Client: My target is the transcription antitermination protein NusB, and my starting point is a 71-residue minibinder. The sequences are these.
Target, NusB: MSENEHNDKDQRGREPSRRSGPSMADKRRRARRLVLQALYQWQIASSSVSQVEAEFLVDNDMEKVDKEFFRELLRGVTSQVKALDEALTPCIDRKVEDLDPIELSVIRMGAYELINRIDVPYRVAINEAVELTKKFGGTDGHKFVNSVLDKLAPKFREVEINASRSKR
Starting binder: MTEVERLDAKYVAAFAELKKLSAKYLKQKKEYEERGEKEKLAKLHADFLKASRKINKYMGELAKREREAAQ

Structure prediction before any mutation:
Amino acid sequence: MSENEHNDKDQRGREPSRRSGPSMADKRRRARRLVLQALYQWQIASSSVSQVEAEFLVDNDMEKVDKEFFRELLRGVTSQVKALDEALTPCIDRKVEDLDPIELSVIRMGAYELINRIDVPYRVAINEAVELTKKFGGTDGHKFVNSVLDKLAPKFREVEINASRSKR
Amino acid sequence: MTEVERLDAKYVAAFAELKKLSAKYLKQKKEYEERGEKEKLAKLHADFLKASRKINKYMGELAKREREAAQ
């Protein structure tokens, strides 16, 4: 961008691209934590998505967070929740309505990433969901989340999974 | 092992407390909806949102402390 305010930045220019690195993974991890809390609030309190999003952007320091990833996950999960639940239903042994709210929020987010974010490796999407569940869920919830997403991943990431197995 | 890790544990604990409140919230919400108690429902909803918003301060503090520790 860039408009220029009082420009002590005469040197240069800005680099238009930069290499991804560990800080980007950390920023996405923090975004997922916020999305989980936001999805939980949305599900429990029936809050509007736009209100939840606005509150989280104001109440949190987004400097260390991937803000666009936060926005996309929150909006994507909530706008596609019926389709996500339909994709998840064959992977679980009970109705989605009967799931623990943390586990449900996590598998919805994980499913969204597996289906819609091919730039996120499938192992990363599953591992991040498992770690969120270990951190915020019940004692054995992470095993359930892992099982569900392991069953879902081949439906949408078969090429990636096969390529991963071939690279031994 | 660091101040960051200690703050992270407090963030997790605060989320766990919100989960306890949400179980009570859902039970009371159902009762108030069935009885048509709109004012009690609005207050219950506001109280839940206040508790949820309180957690955001820990996330902000955690991110700030992580930046300071990296310097």
How does the binder sit on NusB before anything is changed?

Consultant: Everything here is computed: the complexes are models, the binding outcomes are predictions made from them, and nothing has been measured. In the model, two binder helices lie against NusB. Along helix 1, the binder's Y11, F15, L18, Y25 and L26 supply bulky side chains. F15 meets the target's Q37, I102 and F136, while Y25 covers the target's I44 and A45. D8 pairs with the target's K135, and K19 hydrogen-bonds to the backbone of the target's F136. On helix 2, F48 sits over the target's Q41, I44 and A45, and M59 rests on its L34. Around them are polar and charged contacts: S52 and N56 with the target's Q37, R53 with its D59, E66 with its R30, and R67 with its E63.

Client: First round, F15→L together with Y25→H, both on helix 1. Does the pair sacrifice binding strength?

Consultant: Yes, a large loss of strength is predicted, so the starting design remains the current lead. F15 fills the space between the target's Q37, I102 and F136, and Y25 covers its I44 and A45. With both changed, the model no longer gives a placement it can trust. Both mutations remove a large aromatic side chain from a mostly greasy surface, which may be the problem, but this round can't say which one matters more.

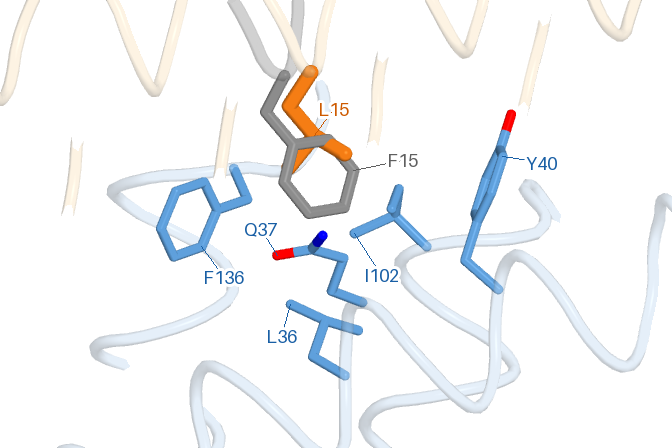
F15→L, with the old side chain in gray, the new one in orange and the target's L36, Q37, Y40, I102 and F136 in blue. Each close-up shows one of several predicted models, with close polar atoms joined by dashes; the text counts only contacts that most of the models share.

Client: Thinking about F15→S alone for the binder. Worth it?

Consultant: Probably not; binding is predicted to fall a long way, and the current lead stays. This mutation stands alone, so the loss belongs to position 15. Phenylalanine touches the target's Q37, I102 and F136, whereas the serine variant has no reliable modeled pose. The likely reason is that serine is small and polar, and leaves the target's I102 and F136 without a greasy partner.

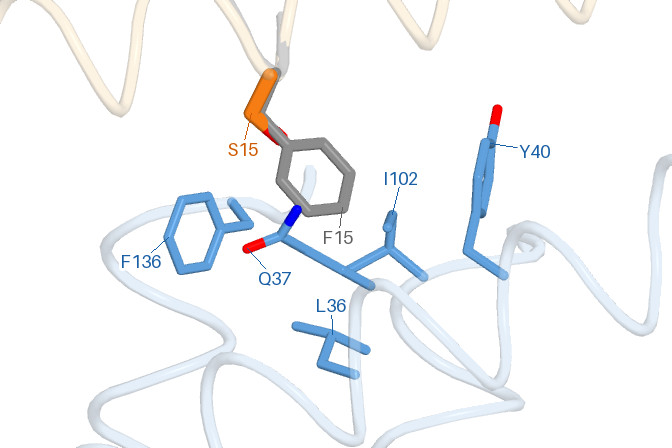
F15→S beside the target's L36, Q37, Y40, I102 and F136.

Client: Over to helix 2. Give a verdict on R53→Q: tighter, looser, or same binding?

Consultant: Tighter, by prediction, and R53→Q is carried forward into a new current lead. The contacts don't explain it. R53 makes a salt bridge with the target's D59, and Q53 has only slight contact with that residue. On paper an attraction is lost, yet the design is predicted to improve. A visible salt bridge is evidently no guarantee that a side chain is the best choice.

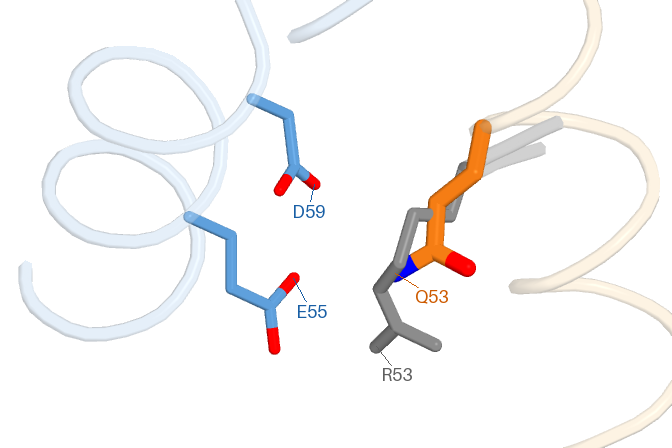
R53→Q near the target's E55 and D59.

Client: Would ordering F15→L with K19→L give me a better binder than I have now?

Consultant: No, a much worse binder is predicted, and the lead with Q53 stays. L15 keeps the target's Q37 and F136 but loses its L36 and I102. L19 still lies against the target's Y40 and I102 and adds F136, but gives up the lysine's hydrogen bond to F136's backbone. The whole pose shifts too: D8 gains a salt bridge with the target's R33, while Y11 loses K135, L18 loses Y40 and S22 loses its hydrogen bond to Y40. Leucine probably covers less of this surface than phenylalanine does, but the two mutations can't be separated here.

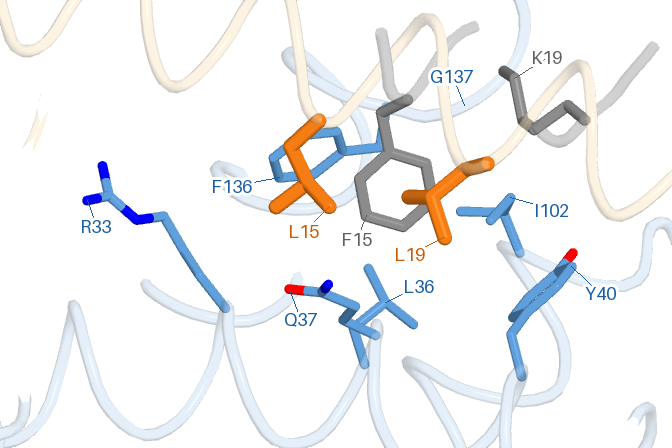
K19→L and F15→L with the target's R33, L36, Q37, Y40, I102, F136 and G137.

Client: Does the F15→V, H45→G variant weaken or strengthen the association of the binder with the target?

Consultant: Weakens it, by a large predicted margin, so the lead is unchanged. In the lead, F15 reaches the target's L36, Q37, I102 and F136, while H45, near the start of helix 2, has only passing contact with its A45 and S47. The double variant has no dependable pose. Valine is much smaller than phenylalanine and has no ring, a plausible cause given what F15 covers, though H45→G may contribute.

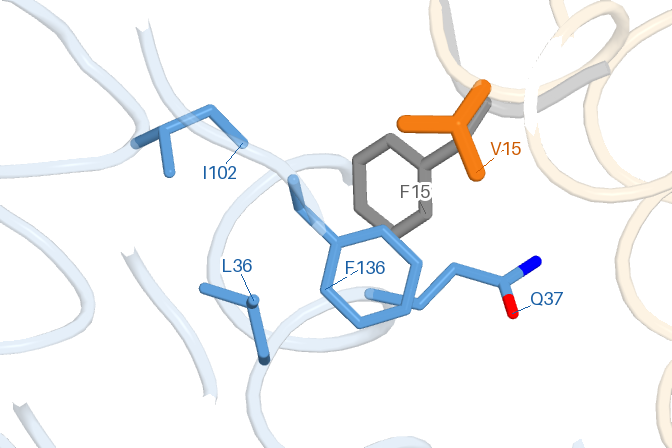
F15→V, laid onto the earlier design's pose, with the target's L36, Q37, I102 and F136.

Client: How would you describe the impact of Y25→L on binding?

Consultant: Negative, most likely, and strongly so; the lead keeps its tyrosine. Y25 lies farther along helix 1, against the target's I44 and A45. Leucine is greasy as well, yet the model finds no pose it can stand behind. Greasiness alone doesn't seem to be enough here, and the missing aromatic ring is the likeliest reason.

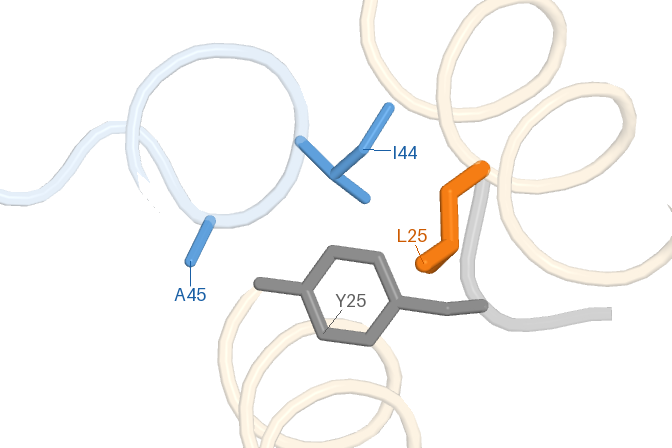
Y25→L over the target's I44 and A45.

Client: Does F48→N, on helix 2, sacrifice binding strength?

Consultant: Yes, much of it is predicted to go, and the lead stays as it is. F48 faces the same target patch as Y25 from the other helix, touching Q41, I44 and A45. With asparagine the modeled placement becomes unreliable. A smaller, polar side chain is probably a poor partner for the target's I44 and A45.

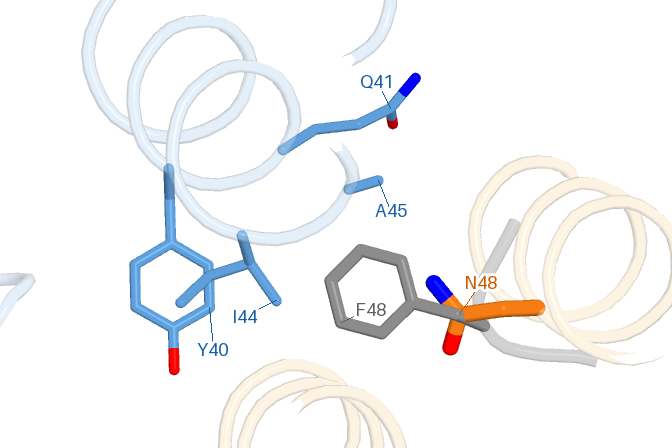
F48→N, laid onto the earlier design's pose, with the target's Y40, Q41, I44 and A45.

Client: Thinking about Y11→L for the binder. Worth it?

Consultant: Probably not; a large drop in binding is predicted, and Y11 stays in the lead. The tyrosine touches three target residues, R33, K135 and F136. Leucine holds on to F136 only. It is shorter and has no ring, which probably explains why it no longer spans both the charged residues and the aromatic one.

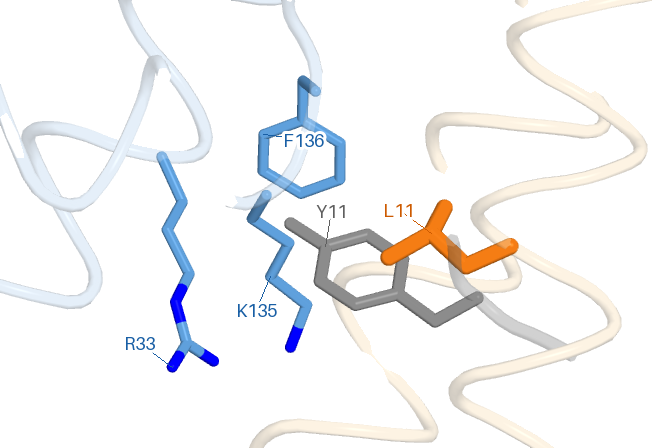
Y11→L with the target's R33, K135 and F136.

Client: Y25→M with A70→P, the second near the binder's C-terminus. Tighter, looser, or same binding?

Consultant: Looser, and by a wide predicted margin, so neither mutation is kept. Y25 again gives up its place over the target's I44 and A45, and A70 had only a glancing contact with the target's S20. The model shows no trustworthy pose for the pair. Methionine is long and greasy but not aromatic, which fits the loss, although A70→P may share the blame.

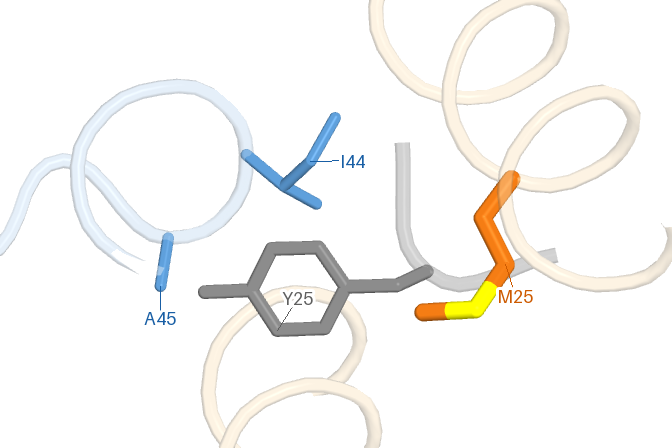
Y25→M with the target's I44 and A45.

Client: Would ordering R67→M, late in helix 2, give me a better binder than I have now?

Consultant: Yes, a better binder is predicted, and R67→M joins Q53 in the new current lead. In the previous lead, R67 lies against the target's K64, so two positive charges sit close together. M67 keeps the contact without the charge, and M59 also gains contact with the target's R33. Relief from that repulsion is a reasonable explanation.

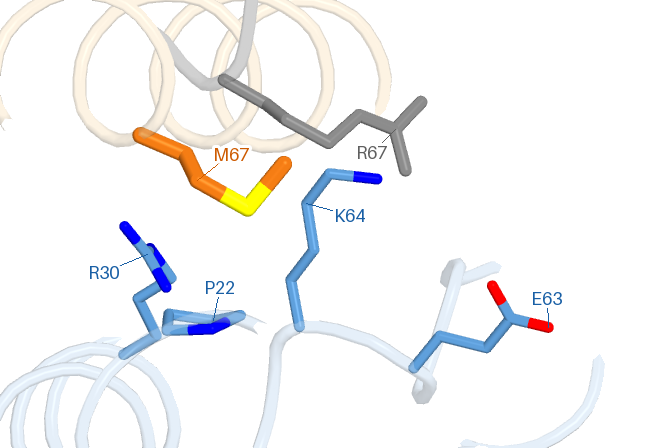
R67→M with the target's P22, R30, E63 and K64.

Client: Does the F48→L variant weaken or strengthen the association of the binder with the target?

Consultant: Weakens it, again by a large predicted margin, and F48 remains in the lead. Phenylalanine rests on the target's Q41, I44 and A45; leucine holds no lasting contact with the target at all. Since leucine is greasy too, the ring and its extra size are probably what this spot needs.

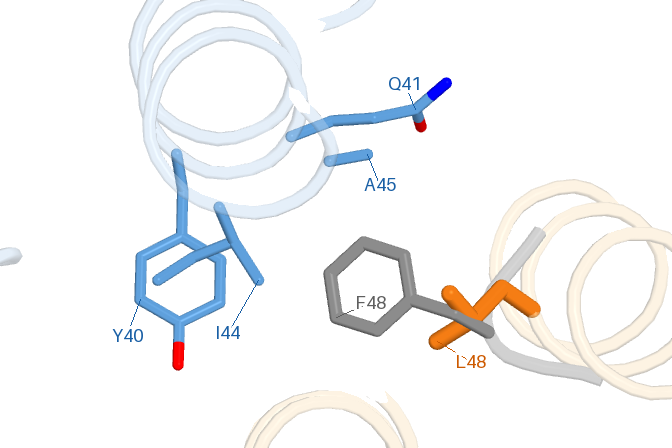
F48→L with the target's Y40, Q41, I44 and A45.

Client: M59 sits among arginines. How would you describe the impact of M59→D on binding?

Consultant: Negative, most likely, and by a large amount, so methionine stays. M59 lies against the target's R30, R33 and L34. D59 in the binder does form salt bridges with the target's R30 and R33, but the contact with L34 goes. Nearby, E66 loses its own salt bridge with R30, and A63 loses K64. The new charge pairs seem to come at the expense of greasy contact and of a pairing already in place.

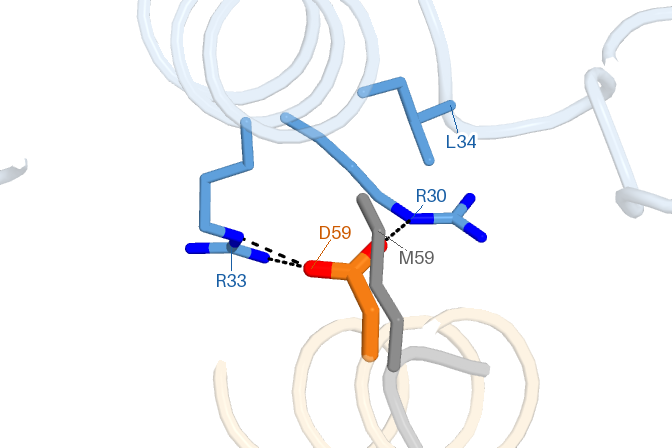
M59→D with the target's R30, R33 and L34.

Client: Does K19→Y with I55→D sacrifice binding strength?

Consultant: Yes, a great deal of it by prediction, and the lead is unchanged. K19 touches the target's Y40 and I102 and hydrogen-bonds to the backbone of its F136, while I55, on helix 2, lies against its Q37. The double variant has no credible modeled pose. Putting a negative charge in place of a greasy side chain at 55 may well hurt, but the round doesn't show which mutation does the damage.

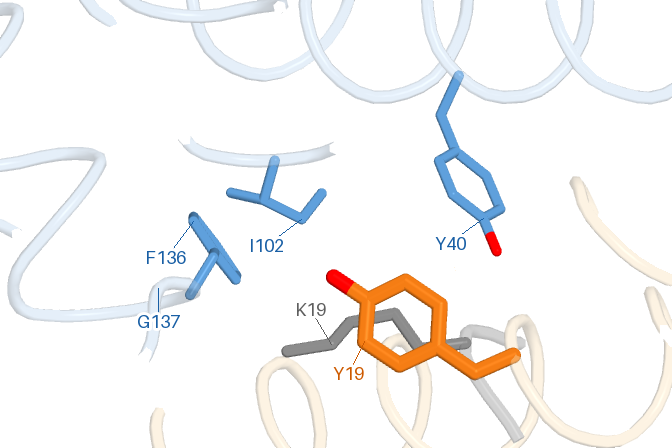
K19→Y with the target's Y40, I102, F136 and G137.

Client: Back to position 53. Thinking about Q53→Y for the binder. Worth it?

Consultant: Probably not; binding is predicted to fall, though less drastically than in many of these rounds, and the lead keeps Q53. Glutamine has only slight contact with the target's D59. Tyrosine forms a hydrogen bond with the target's E55, yet the prediction still goes down. The contacts offer no clear reason.

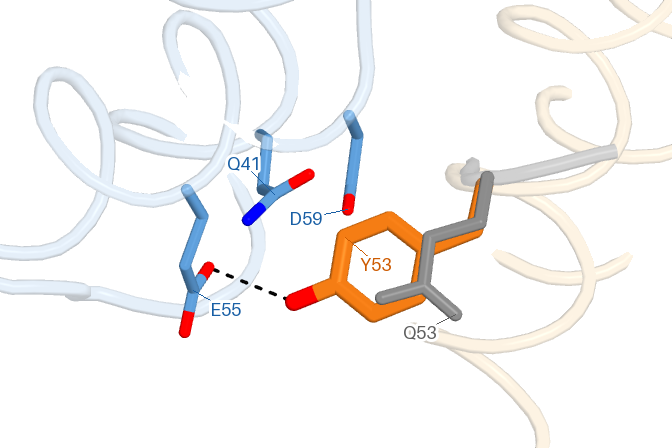
Q53→Y with the target's Q41, E55 and D59.

Client: Y11→L once more, now on the lead that carries M67. Tighter, looser, or same binding?

Consultant: Looser, by a plain predicted margin this time rather than a large one, and Y11 stays. As before, leucine keeps the target's F136 and drops its R33 and K135. D8 now lies against the target's K135, and the binder's K64 against the target's K64, while M59 loses R30. The shorter side chain without a ring remains the likeliest reason, and the conclusion holds in both backgrounds.

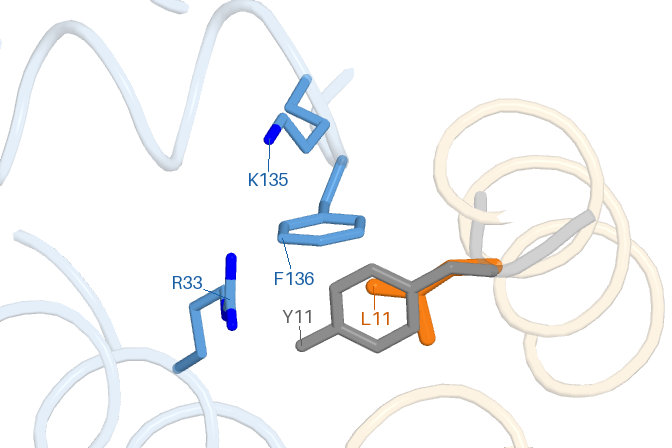
Y11→L, on the lead with M67, with the target's R33, K135 and F136.

Client: Would ordering F48→W give me a better binder than I have now?

Consultant: No, a far worse binder is predicted, so phenylalanine stays. Tryptophan keeps the target's Q41, I44 and A45 and even adds Y40, but S52 loses its side-chain hydrogen bond to Q37. More contact does not mean better predicted binding here. The larger side chain may simply be too big for the spot, though the contacts alone don't prove it.

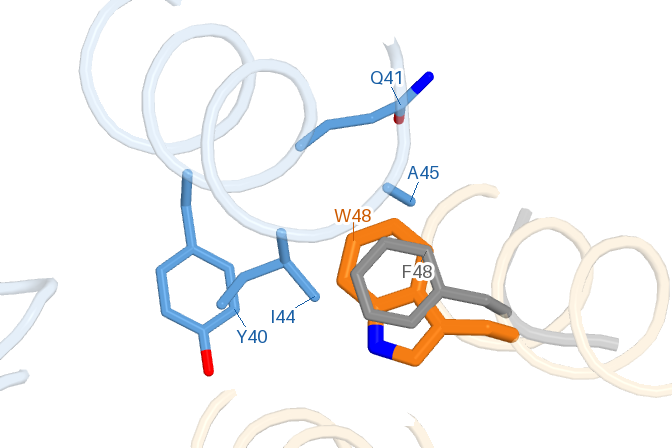
F48→W with the target's Y40, Q41, I44 and A45.

Client: Does the K19→Y, M59→E variant weaken or strengthen the association of the binder with the target?

Consultant: Weakens it, heavily by prediction, and both original residues remain in the lead. K19 loses its modeled role beside the target's Y40, I102 and F136, M59 loses its place against R30, R33 and L34, and no convincing pose replaces them. A charged side chain in place of M59 has now done badly twice, but here the effect can't be separated from that of K19→Y.

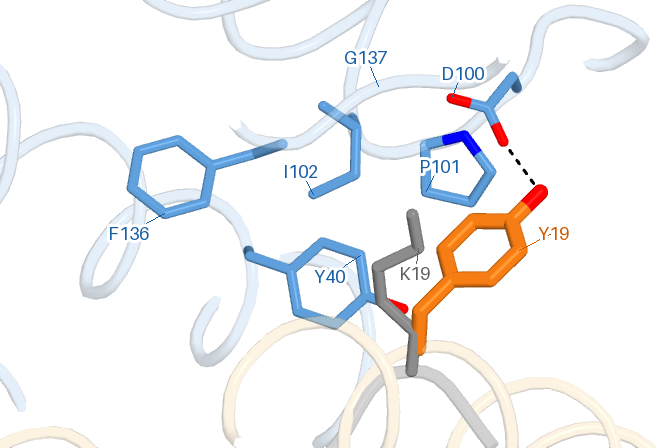
K19→Y with the target's Y40, D100, P101, I102, F136 and G137.

Client: D8→E keeps the charge and adds a little length. How would you describe its impact on binding?

Consultant: Negative, most likely, and large, so D8 stays. The glutamate keeps the salt bridge with the target's K135 and makes broader contact with it. Elsewhere, V12 loses K135 and S52 loses its hydrogen bond to Q37, while Y11 gains one to Q37 and N56 one to N60. With gains and losses this mixed, the size of the drop isn't explained. The extra length may disturb the neighboring contacts.

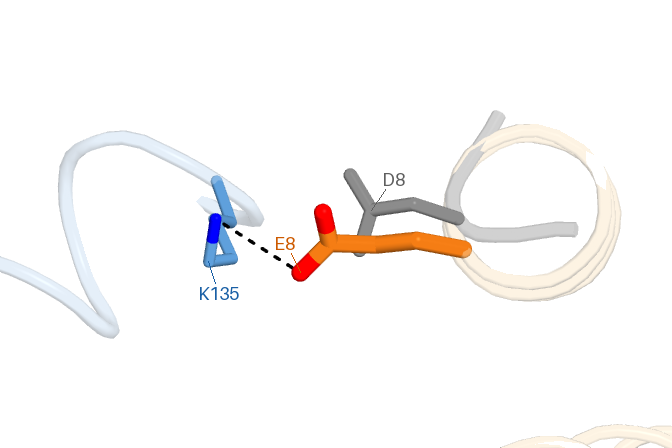
D8→E with the target's K135.

Client: N56→S with M67→E, both on helix 2. Does the pair sacrifice binding strength?

Consultant: No, strength is predicted to improve, and both mutations enter the lead. S56 keeps the hydrogen bond to the target's Q37 and adds one to N60. E67 touches the target's P22, R30 and K64 and forms a salt bridge with R30. Q53 also makes fuller contact with D59. A negative charge suits the positive surroundings of position 67, which is a likely contributor, but the pair was changed together, so the credit can't be divided.

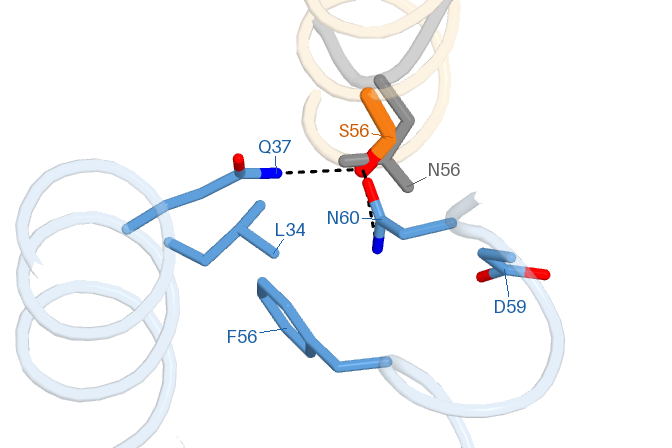
N56→S with the target's L34, Q37, F56, D59 and N60.

Client: So which design comes out best overall?

Consultant: This last lead does. It differs from the starting binder by R53→Q, N56→S and R67→E, the last reached by way of methionine. It is predicted to bind far better than the start, with a confidently modeled interface. Whether it binds in reality is unknown.
Final binder: MTEVERLDAKYVAAFAELKKLSAKYLKQKKEYEERGEKEKLAKLHADFLKASQKISKYMGELAKREEEAAQ

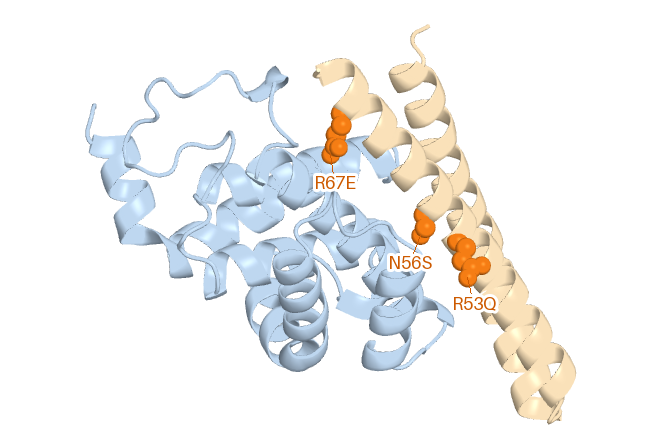
The whole final complex, with NusB in pale blue, the binder in pale orange and the side chains that differ from the start as orange spheres.

Client: What does NusB want from a binder, then?

Consultant: The predictions favor an aromatic core with well-chosen polar and charged contacts around it. At 15, keep phenylalanine against the target's L36, Q37, I102 and F136: serine alone fails, and leucine and valine fail in combinations. At 25, keep tyrosine over I44 and A45, since leucine fails alone. At 48, keep phenylalanine on that same patch; asparagine and leucine do badly, and so does the larger tryptophan. At 11, tyrosine beats leucine both times, spanning R33, K135 and F136.

Position 59 favors a greasy methionine beside L34, even with arginines nearby; aspartate is poor there, and glutamate fails alongside another change. Position 8 favors aspartate facing K135, and the longer glutamate is no substitute. Lysine at 19 and isoleucine at 55 look worth keeping, but neither was tested alone.

At the rim, position 67 should not carry a positive charge near K64. Neutral methionine is predicted to be better than arginine, and glutamate, which can pair with R30, does well alongside serine at 56. At 53, glutamine is favored over both arginine and tyrosine, for reasons the contacts don't reveal. Above all, avoid trimming the aromatic side chains, and avoid judging a mutation by its new contacts alone: several variants gain a salt bridge, a hydrogen bond or a wider touch and are still predicted to bind worse.